Shaping a minibinder against a DUF1499 domain

The site on this DUF1499 domain-containing protein from a Caldilineaceae bacterium posed a mixed chemical problem. Its loops and short stretches of strand presented greasy side chains next to serines, basic residues and exposed backbone. A binder had to cover the nonpolar surface without depriving the polar groups of hydrogen-bond partners.

Target sequence: MNSLAPCPDSPNCVSSQANPKDETHYMPPMAFEGSTADAKAKLLRIVNELPRTTVVEDRADYLHVEFRSLIFRFVDDVEFSIDEANHVVHFRSAARSGYSDLGVNRKRMQTIHEKFTGGMPNLV

Starting binder, 66 residues: EKTLEELLEEERKDWGNFSESTYEEIKAVLLDKVPSSNDEERKKYILENREEILELMEKILERAKQ

All the structures and effects described here came from computational models, and none was measured in an experiment.

In the starting model, the binder's first helix lay against target L70 and I71, with a salt bridge from binder D14 to target R52. The following loop met target L102 and K107, while the third helix ran across target I71 through F74 and on to S100 and L102. Each variant was made from the working design, the best up to that point, and compared with it. Mutations always refer to the binder.

The short version for L47M/L54R was that better binding was predicted. Both positions sat in the third helix. M47 rested against target R73 as the leucine had. R54 kept the contact with target F74 and gave up L102, but hydrogen-bonded to the side chain and backbone of S97, which binder E51 now also engaged. Arginine can lay its hydrocarbon stem on a ring while its tip reaches polar groups, a plausible advantage here, although the mutations were not separated. This variant became the working design.

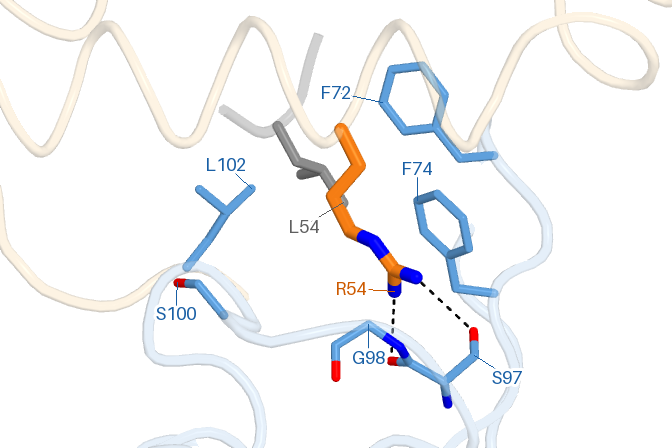
L54R is shown with the old side chain in gray, the new one in orange and target residues, including F74, S97 and L102, in blue. Throughout, dashed lines are the polar contacts of just the one model drawn; the text follows the consensus of the predictions, so the two can differ.

After L8W/E10I, the model showed a large loss in affinity relative to the working design. In the first helix, L8 had nestled against target I71, whereas tryptophan only grazed it. I10 still touched target L70, and binder L4 and M47 picked up contacts with I71 and F72. The bulky ring may have fitted poorly, or the glutamate may have been missed, and the pair was dropped.

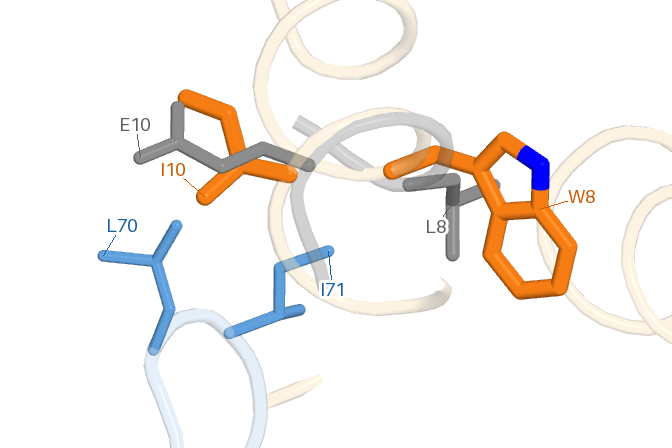
L8W and E10I are shown beside target L70 and I71.

Predicted affinity following E11K turned out far lower. E11, in the first helix, had lain against target I71 and F72 and hydrogen-bonded to the I71 backbone. With lysine, the binder could not be placed reliably on the target. A carboxylate can accept a hydrogen bond from a backbone NH and a lysine amine cannot, which probably mattered. E11 stayed.

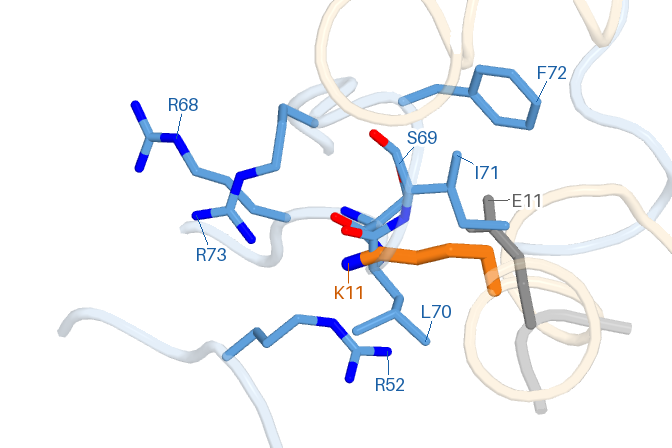
E11K is overlaid on the earlier design's pose, near target S69, L70, I71 and F72.

As a result of G16P/F18L/I53Y, affinity was predicted to be lost. G16, in the loop after the first helix, had formed a backbone-to-backbone hydrogen bond with target L102. Proline, which has no amide hydrogen, merely leaned on L102 and G103. Position 18 lost its faint touch on L102, and Y53 in the third helix only brushed target F72, where isoleucine had sat snugly. Binder L30 gained F72, and R54 traded the S97 side chain for the S100 backbone. No single cause could be assigned, and none of the mutations was kept.

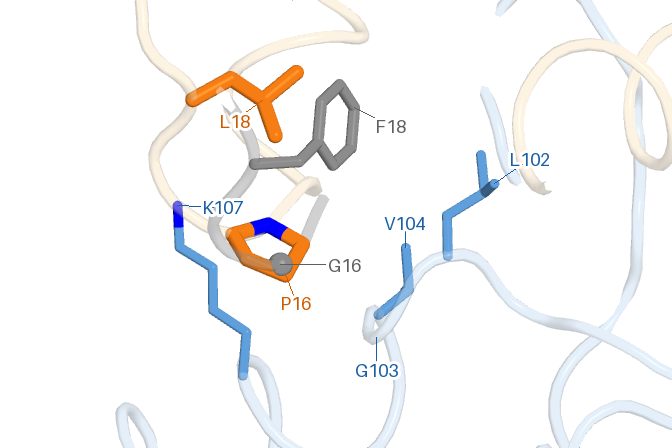
G16P and F18L are shown with target L102, G103, V104 and K107.

Relative to the working design, M47I/R54L made the modelled interaction weaker. I47 still met target R73. Leucine at 54 covered target F74 and L102 but could not make the hydrogen bonds to S97. This again suggested that position 54 benefited from a polar tip, though the change at 47 may have contributed. M47 and R54 remained.

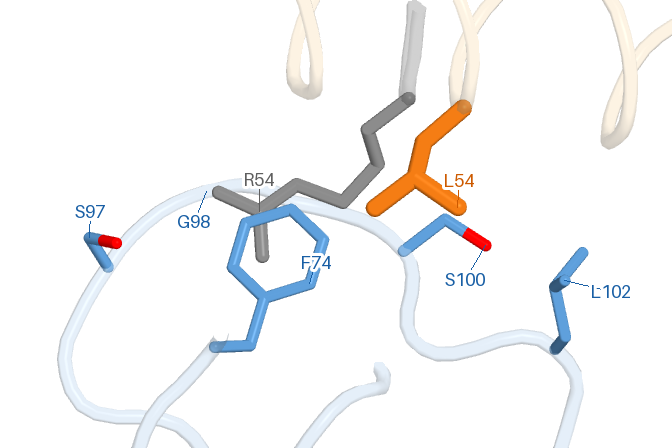
R54L is shown among target F74, S97, S100 and L102.

Judged against the working design, the E11D/R50K variant's predicted hold on the target was far looser. E11 had bonded to the backbone of target I71, while R50 in the third helix had bonded to the backbone of F72 and R73 and lain against F74. The variant had no dependable binding arrangement. Both mutations preserved charge, but aspartate is shorter than glutamate and lysine lacks arginine's broad array of donors, so reach and geometry were likely at issue. The pair was rejected.

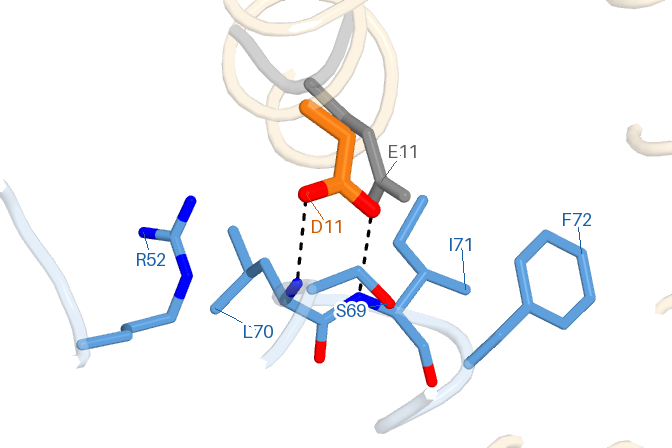
E11D is shown near target R52, S69, L70, I71 and F72.

The short version for E11L was that much worse binding was expected. Leucine might seem a natural neighbor for target I71 and F72, yet the model found no convincing placement for the binder. Like lysine, leucine cannot accept a hydrogen bond, and aspartate may have been too short to do so here. Glutamate was retained.

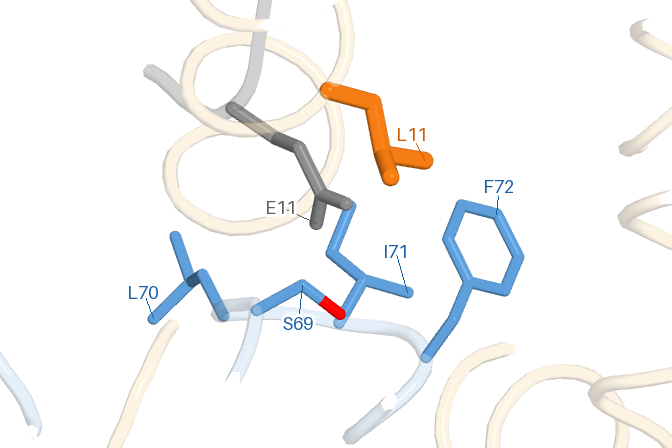
E11L is overlaid on the earlier design's pose beside target S69, L70, I71 and F72.

After E10I/G16I/E51R, the binder showed a large predicted drop in affinity. E10 had contacted target L70, G16 had paired with the L102 backbone, and E51 in the third helix had hydrogen-bonded to S97. The variant's position on the target was too uncertain to reveal new contacts. A branched residue may have strained the loop at 16, but the lost acids, including a charge reversal at 51, were equally possible causes. The working design stood.

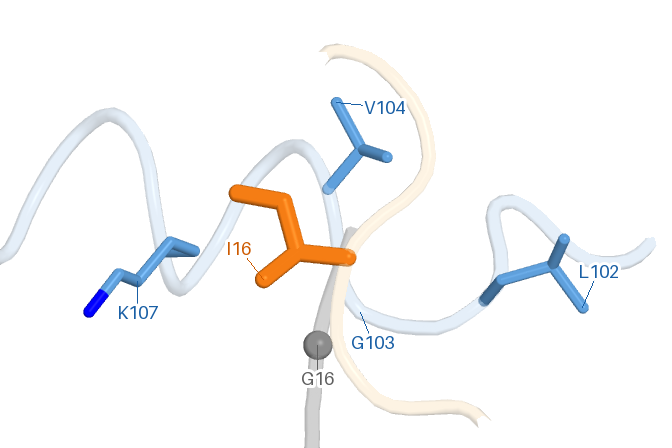
G16I is shown with target L102, G103, V104 and K107.

Computed affinity following T3S/L4F/L7K turned out higher. Position 3, just before the first helix, had no lasting target contact with either residue. F4 settled against target I71, which leucine had hardly reached, and K7 preserved the contacts with L70 and I71, presumably through its hydrocarbon stem. Binder E11 gained a hydrogen bond to target S69 and E55 gained one to S100, while R54 exchanged the S97 side chain for the S100 backbone. Fuller coverage of I71 was a reasonable explanation, but the credit belonged to the set, and all three were carried forward.

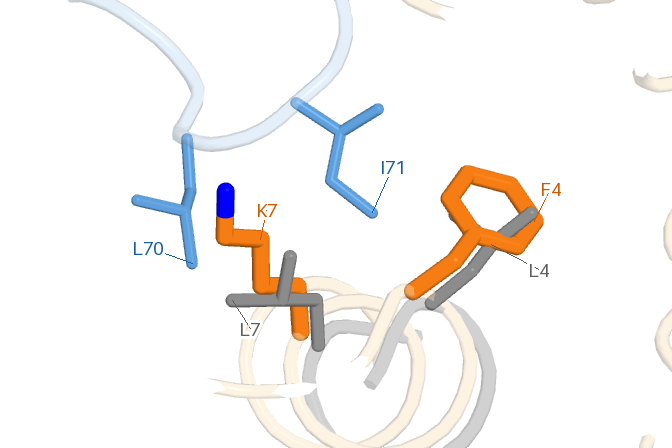
L7K and L4F are shown beside target L70 and I71.

As a result of L30W/E55R, a great deal of predicted affinity was lost. L30, in the second helix, had just skimmed target F72, and E55, in the third, had hydrogen-bonded to S100. No trustworthy complex emerged. Tryptophan may have crowded the space near F72, or arginine may have been a poor replacement for an acceptor next to S100. Neither was adopted.

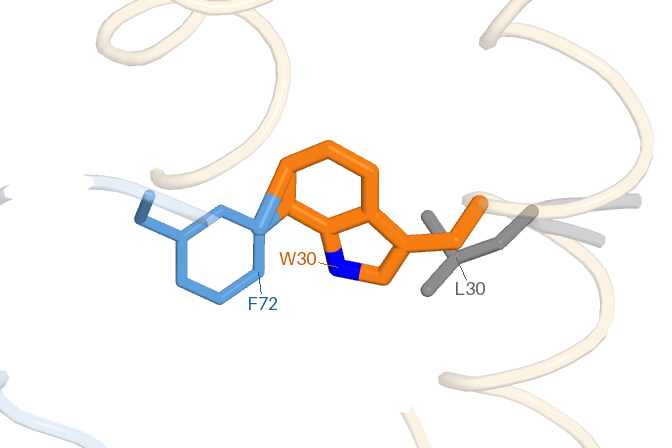
L30W is shown next to target F72.

Relative to the working design, E58Q made the predicted interaction stronger. Glutamine, in the third helix, kept glutamate's contacts with target S100 and L102, including a hydrogen bond to the L102 backbone. Elsewhere, binder E10 gained a salt bridge to target R52, and E55 reached the S100 backbone. The local contacts did not explain the gain, but a neutral amide is cheaper to bury than a carboxylate and may have been more comfortable near target D101. Q58 joined the working design.

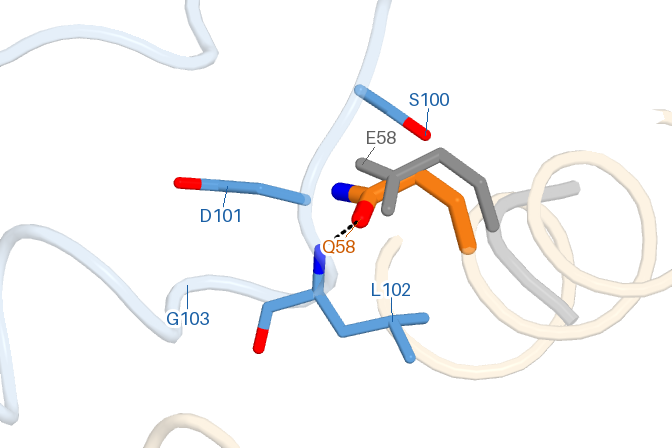
E58Q is shown with target S100, D101, L102 and G103.

Judged against the working design, the D32K/K43I variant's modelled hold was looser. Neither position 32 in the second helix nor 43 in the third touched the target consistently, before or after. The contacts offered no explanation, and the pair was set aside.

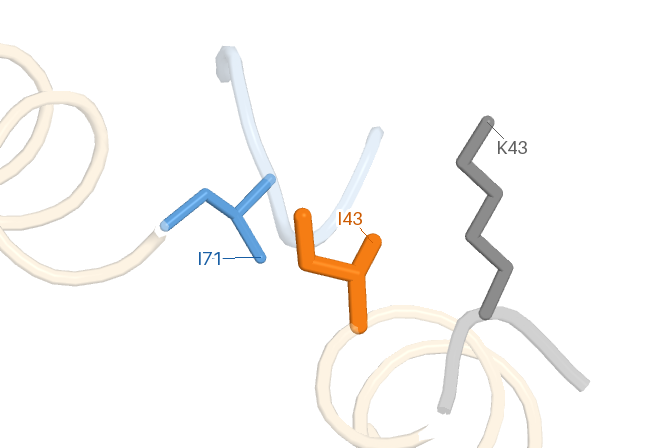
K43I is shown with target I71.

The short version for V34L was that little or no change in binding was predicted. This loop position stayed clear of the target with either side chain, consistent with a modest nonpolar swap being tolerated. V34 was kept.

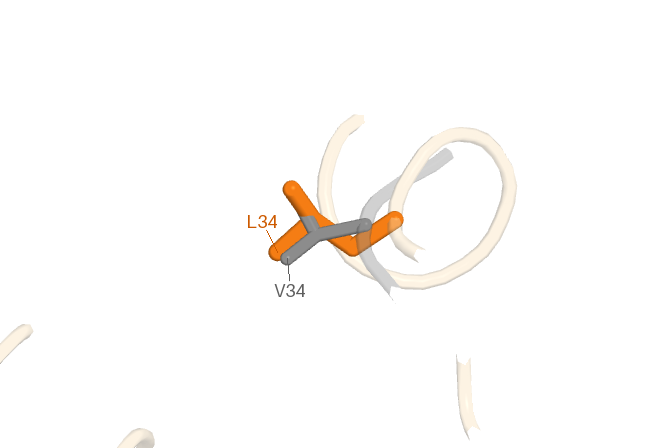
V34L is shown with no target residue close enough to be drawn.

After K43I alone, the model showed a large loss in affinity. Isoleucine made a glancing contact with target I71 where lysine had made no regular one, which did not account for the result. The lysine may have supported the binder's own fold, since isoleucine is less favorable in a helix. The loss was larger than when D32K accompanied it, for unclear reasons, and K43 stayed.

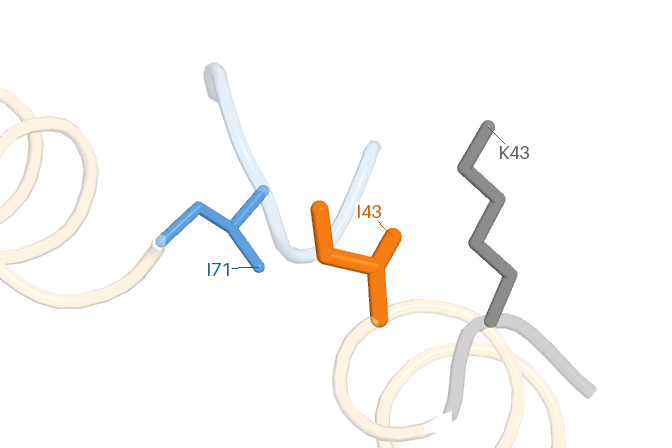
K43I is shown near target I71.

Predicted affinity following K7F turned out much lower. K7 had lain along target L70 and I71, and with phenylalanine the binder's placement became unreliable. Leucine had made the same contacts earlier, so hydrophobicity itself was an unlikely culprit. A rigid ring more probably failed to fit where aliphatic chains could. K7 was retained.

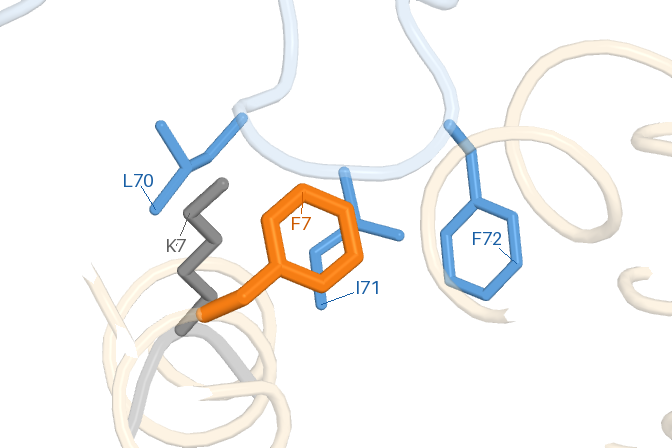
K7F is overlaid on the earlier design's pose beside target L70, I71 and F72.

As a result of I53F/M57L, computed affinity was lost. In the third helix, F53 still met target F72, but L57 touched only L102, whereas methionine had spanned both. Binder L30 made contact with F72. Either the larger ring or the shorter leucine could have disturbed the fit around that residue, and the pair was discarded.

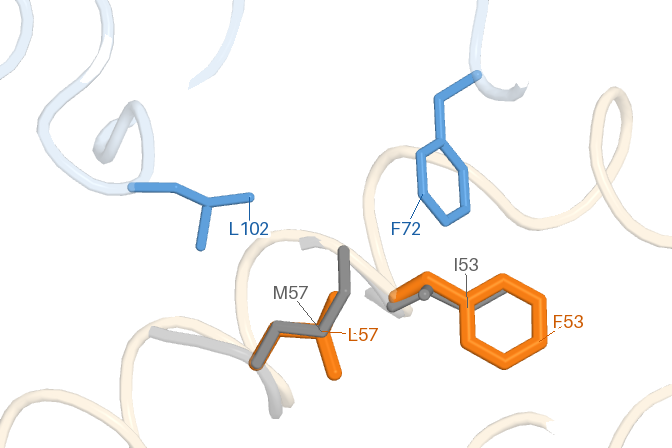
M57L and I53F are shown with target F72 and L102.

Relative to the working design, M57L alone made the predicted interaction neither stronger nor weaker. Position 57 again kept target L102 and lost F72, and binder L30 again picked up F72, perhaps compensating. This pointed to I53F, alone or in combination, as the source of the preceding loss, in keeping with the poorer variant that had carried tyrosine there. M57 remained.

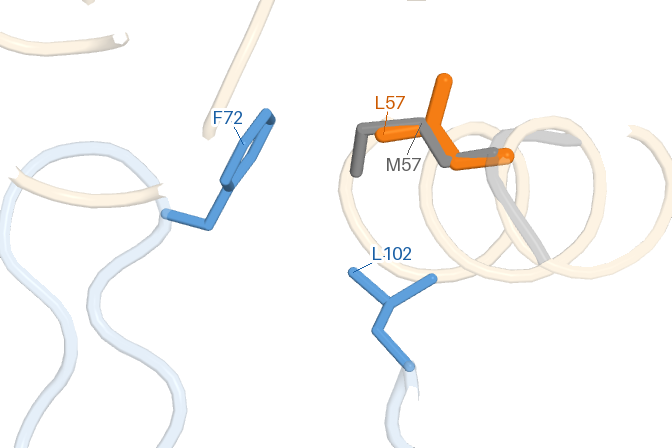
M57L is shown with target F72 and L102.

Judged against the working design, the R54Q variant's predicted hold was far looser. Arginine had lain across target F74, S100 and L102 while bonding to the backbone of S97 and S100. Glutamine kept F74 and the S100 hydrogen bond but lost the rest. Polarity alone was evidently insufficient. Since leucine had also lacked the link to S97, arginine's length and its donor-rich, charged tip seemed to matter together. R54 was kept.

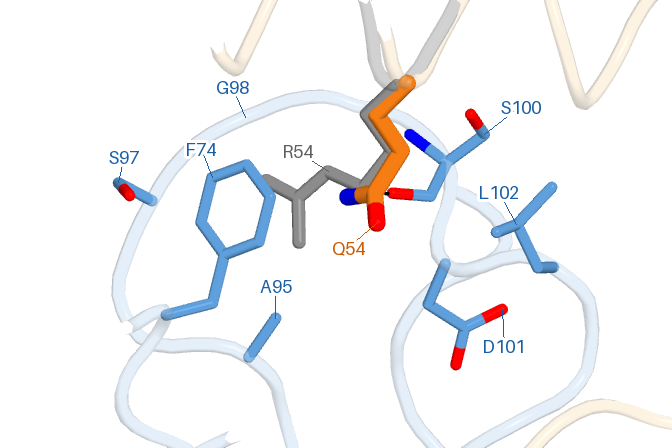
R54Q is shown among target F74, S97, S100 and L102.

The short version for N17D/M57L was that binding was expected to stay about the same. Loop position 17 only brushed target K107 as either asparagine or aspartate, so the added charge formed no salt bridge. L57 once more kept target L102 and let go of F72. The working design was unchanged.

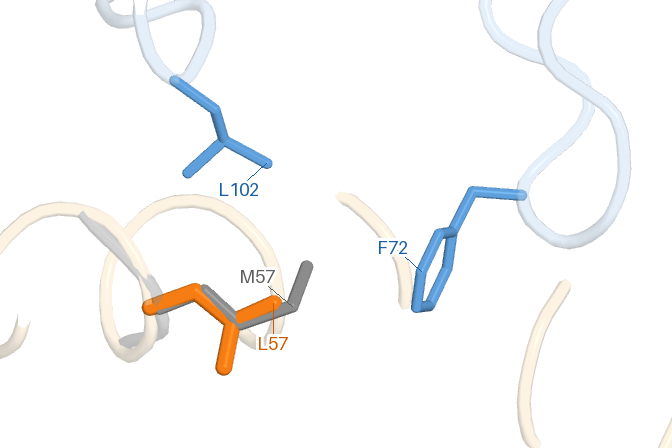
M57L is shown beside target F72 and L102.

The best design overall was the one completed by E58Q, carrying T3S/L4F/L7K/L47M/L54R/E58Q. It was predicted to bind far better than the starting binder, with a confidently modelled interface.

Final sequence: EKSFEEKLEEERKDWGNFSESTYEEIKAVLLDKVPSSNDEERKKYIMENREEIRELMQKILERAKQ

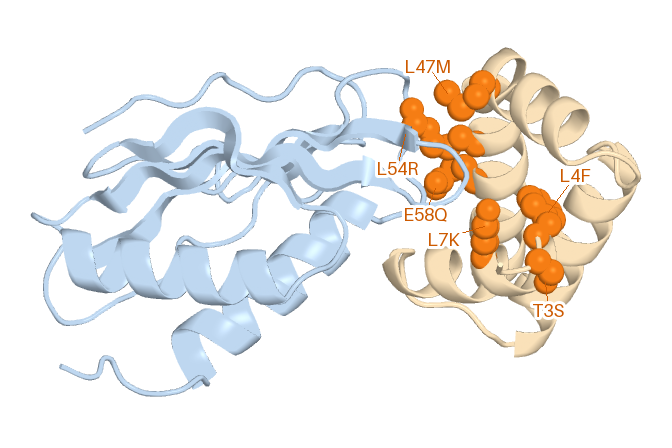
The final complex is shown with the target in pale blue, the binder in pale orange and the side chains that differ from the start as orange spheres.

The predictions favored a binder that covered the target's nonpolar side chains while bonding to the backbone beside them. Around target L70, I71 and F72, that meant F4, L8, I46 and I53, with an aliphatic stem at 7 and methionine or leucine at 57. Glutamate at 11 had the clearest polar role, bonding to target S69 and the L70 and I71 backbone. R50 engaged the backbone of target F72 and R73, with M47 alongside, while E10 and D14 paired with target R52.

Along target S97 through L102, the models favored a long arginine at 54 and neutral glutamine at 58, flanked by hydrogen-bonding glutamates at 51 and 55. Binder W15 and L61 covered target L102, and G16 paired with its backbone.

The predictions argued against replacing E11, shortening R54, putting phenylalanine at 7 or putting isoleucine at 43, despite that position's lack of steady contact. Aromatic rings at 8, 30 and 53, substitutions at 10, 16 and 50, and arginine at 51 or 55 also looked unfavorable, though that evidence came only from combined mutations. Overall, the models preferred nonpolar groups sized to the available space and polar side chains long enough to reach the target's backbone.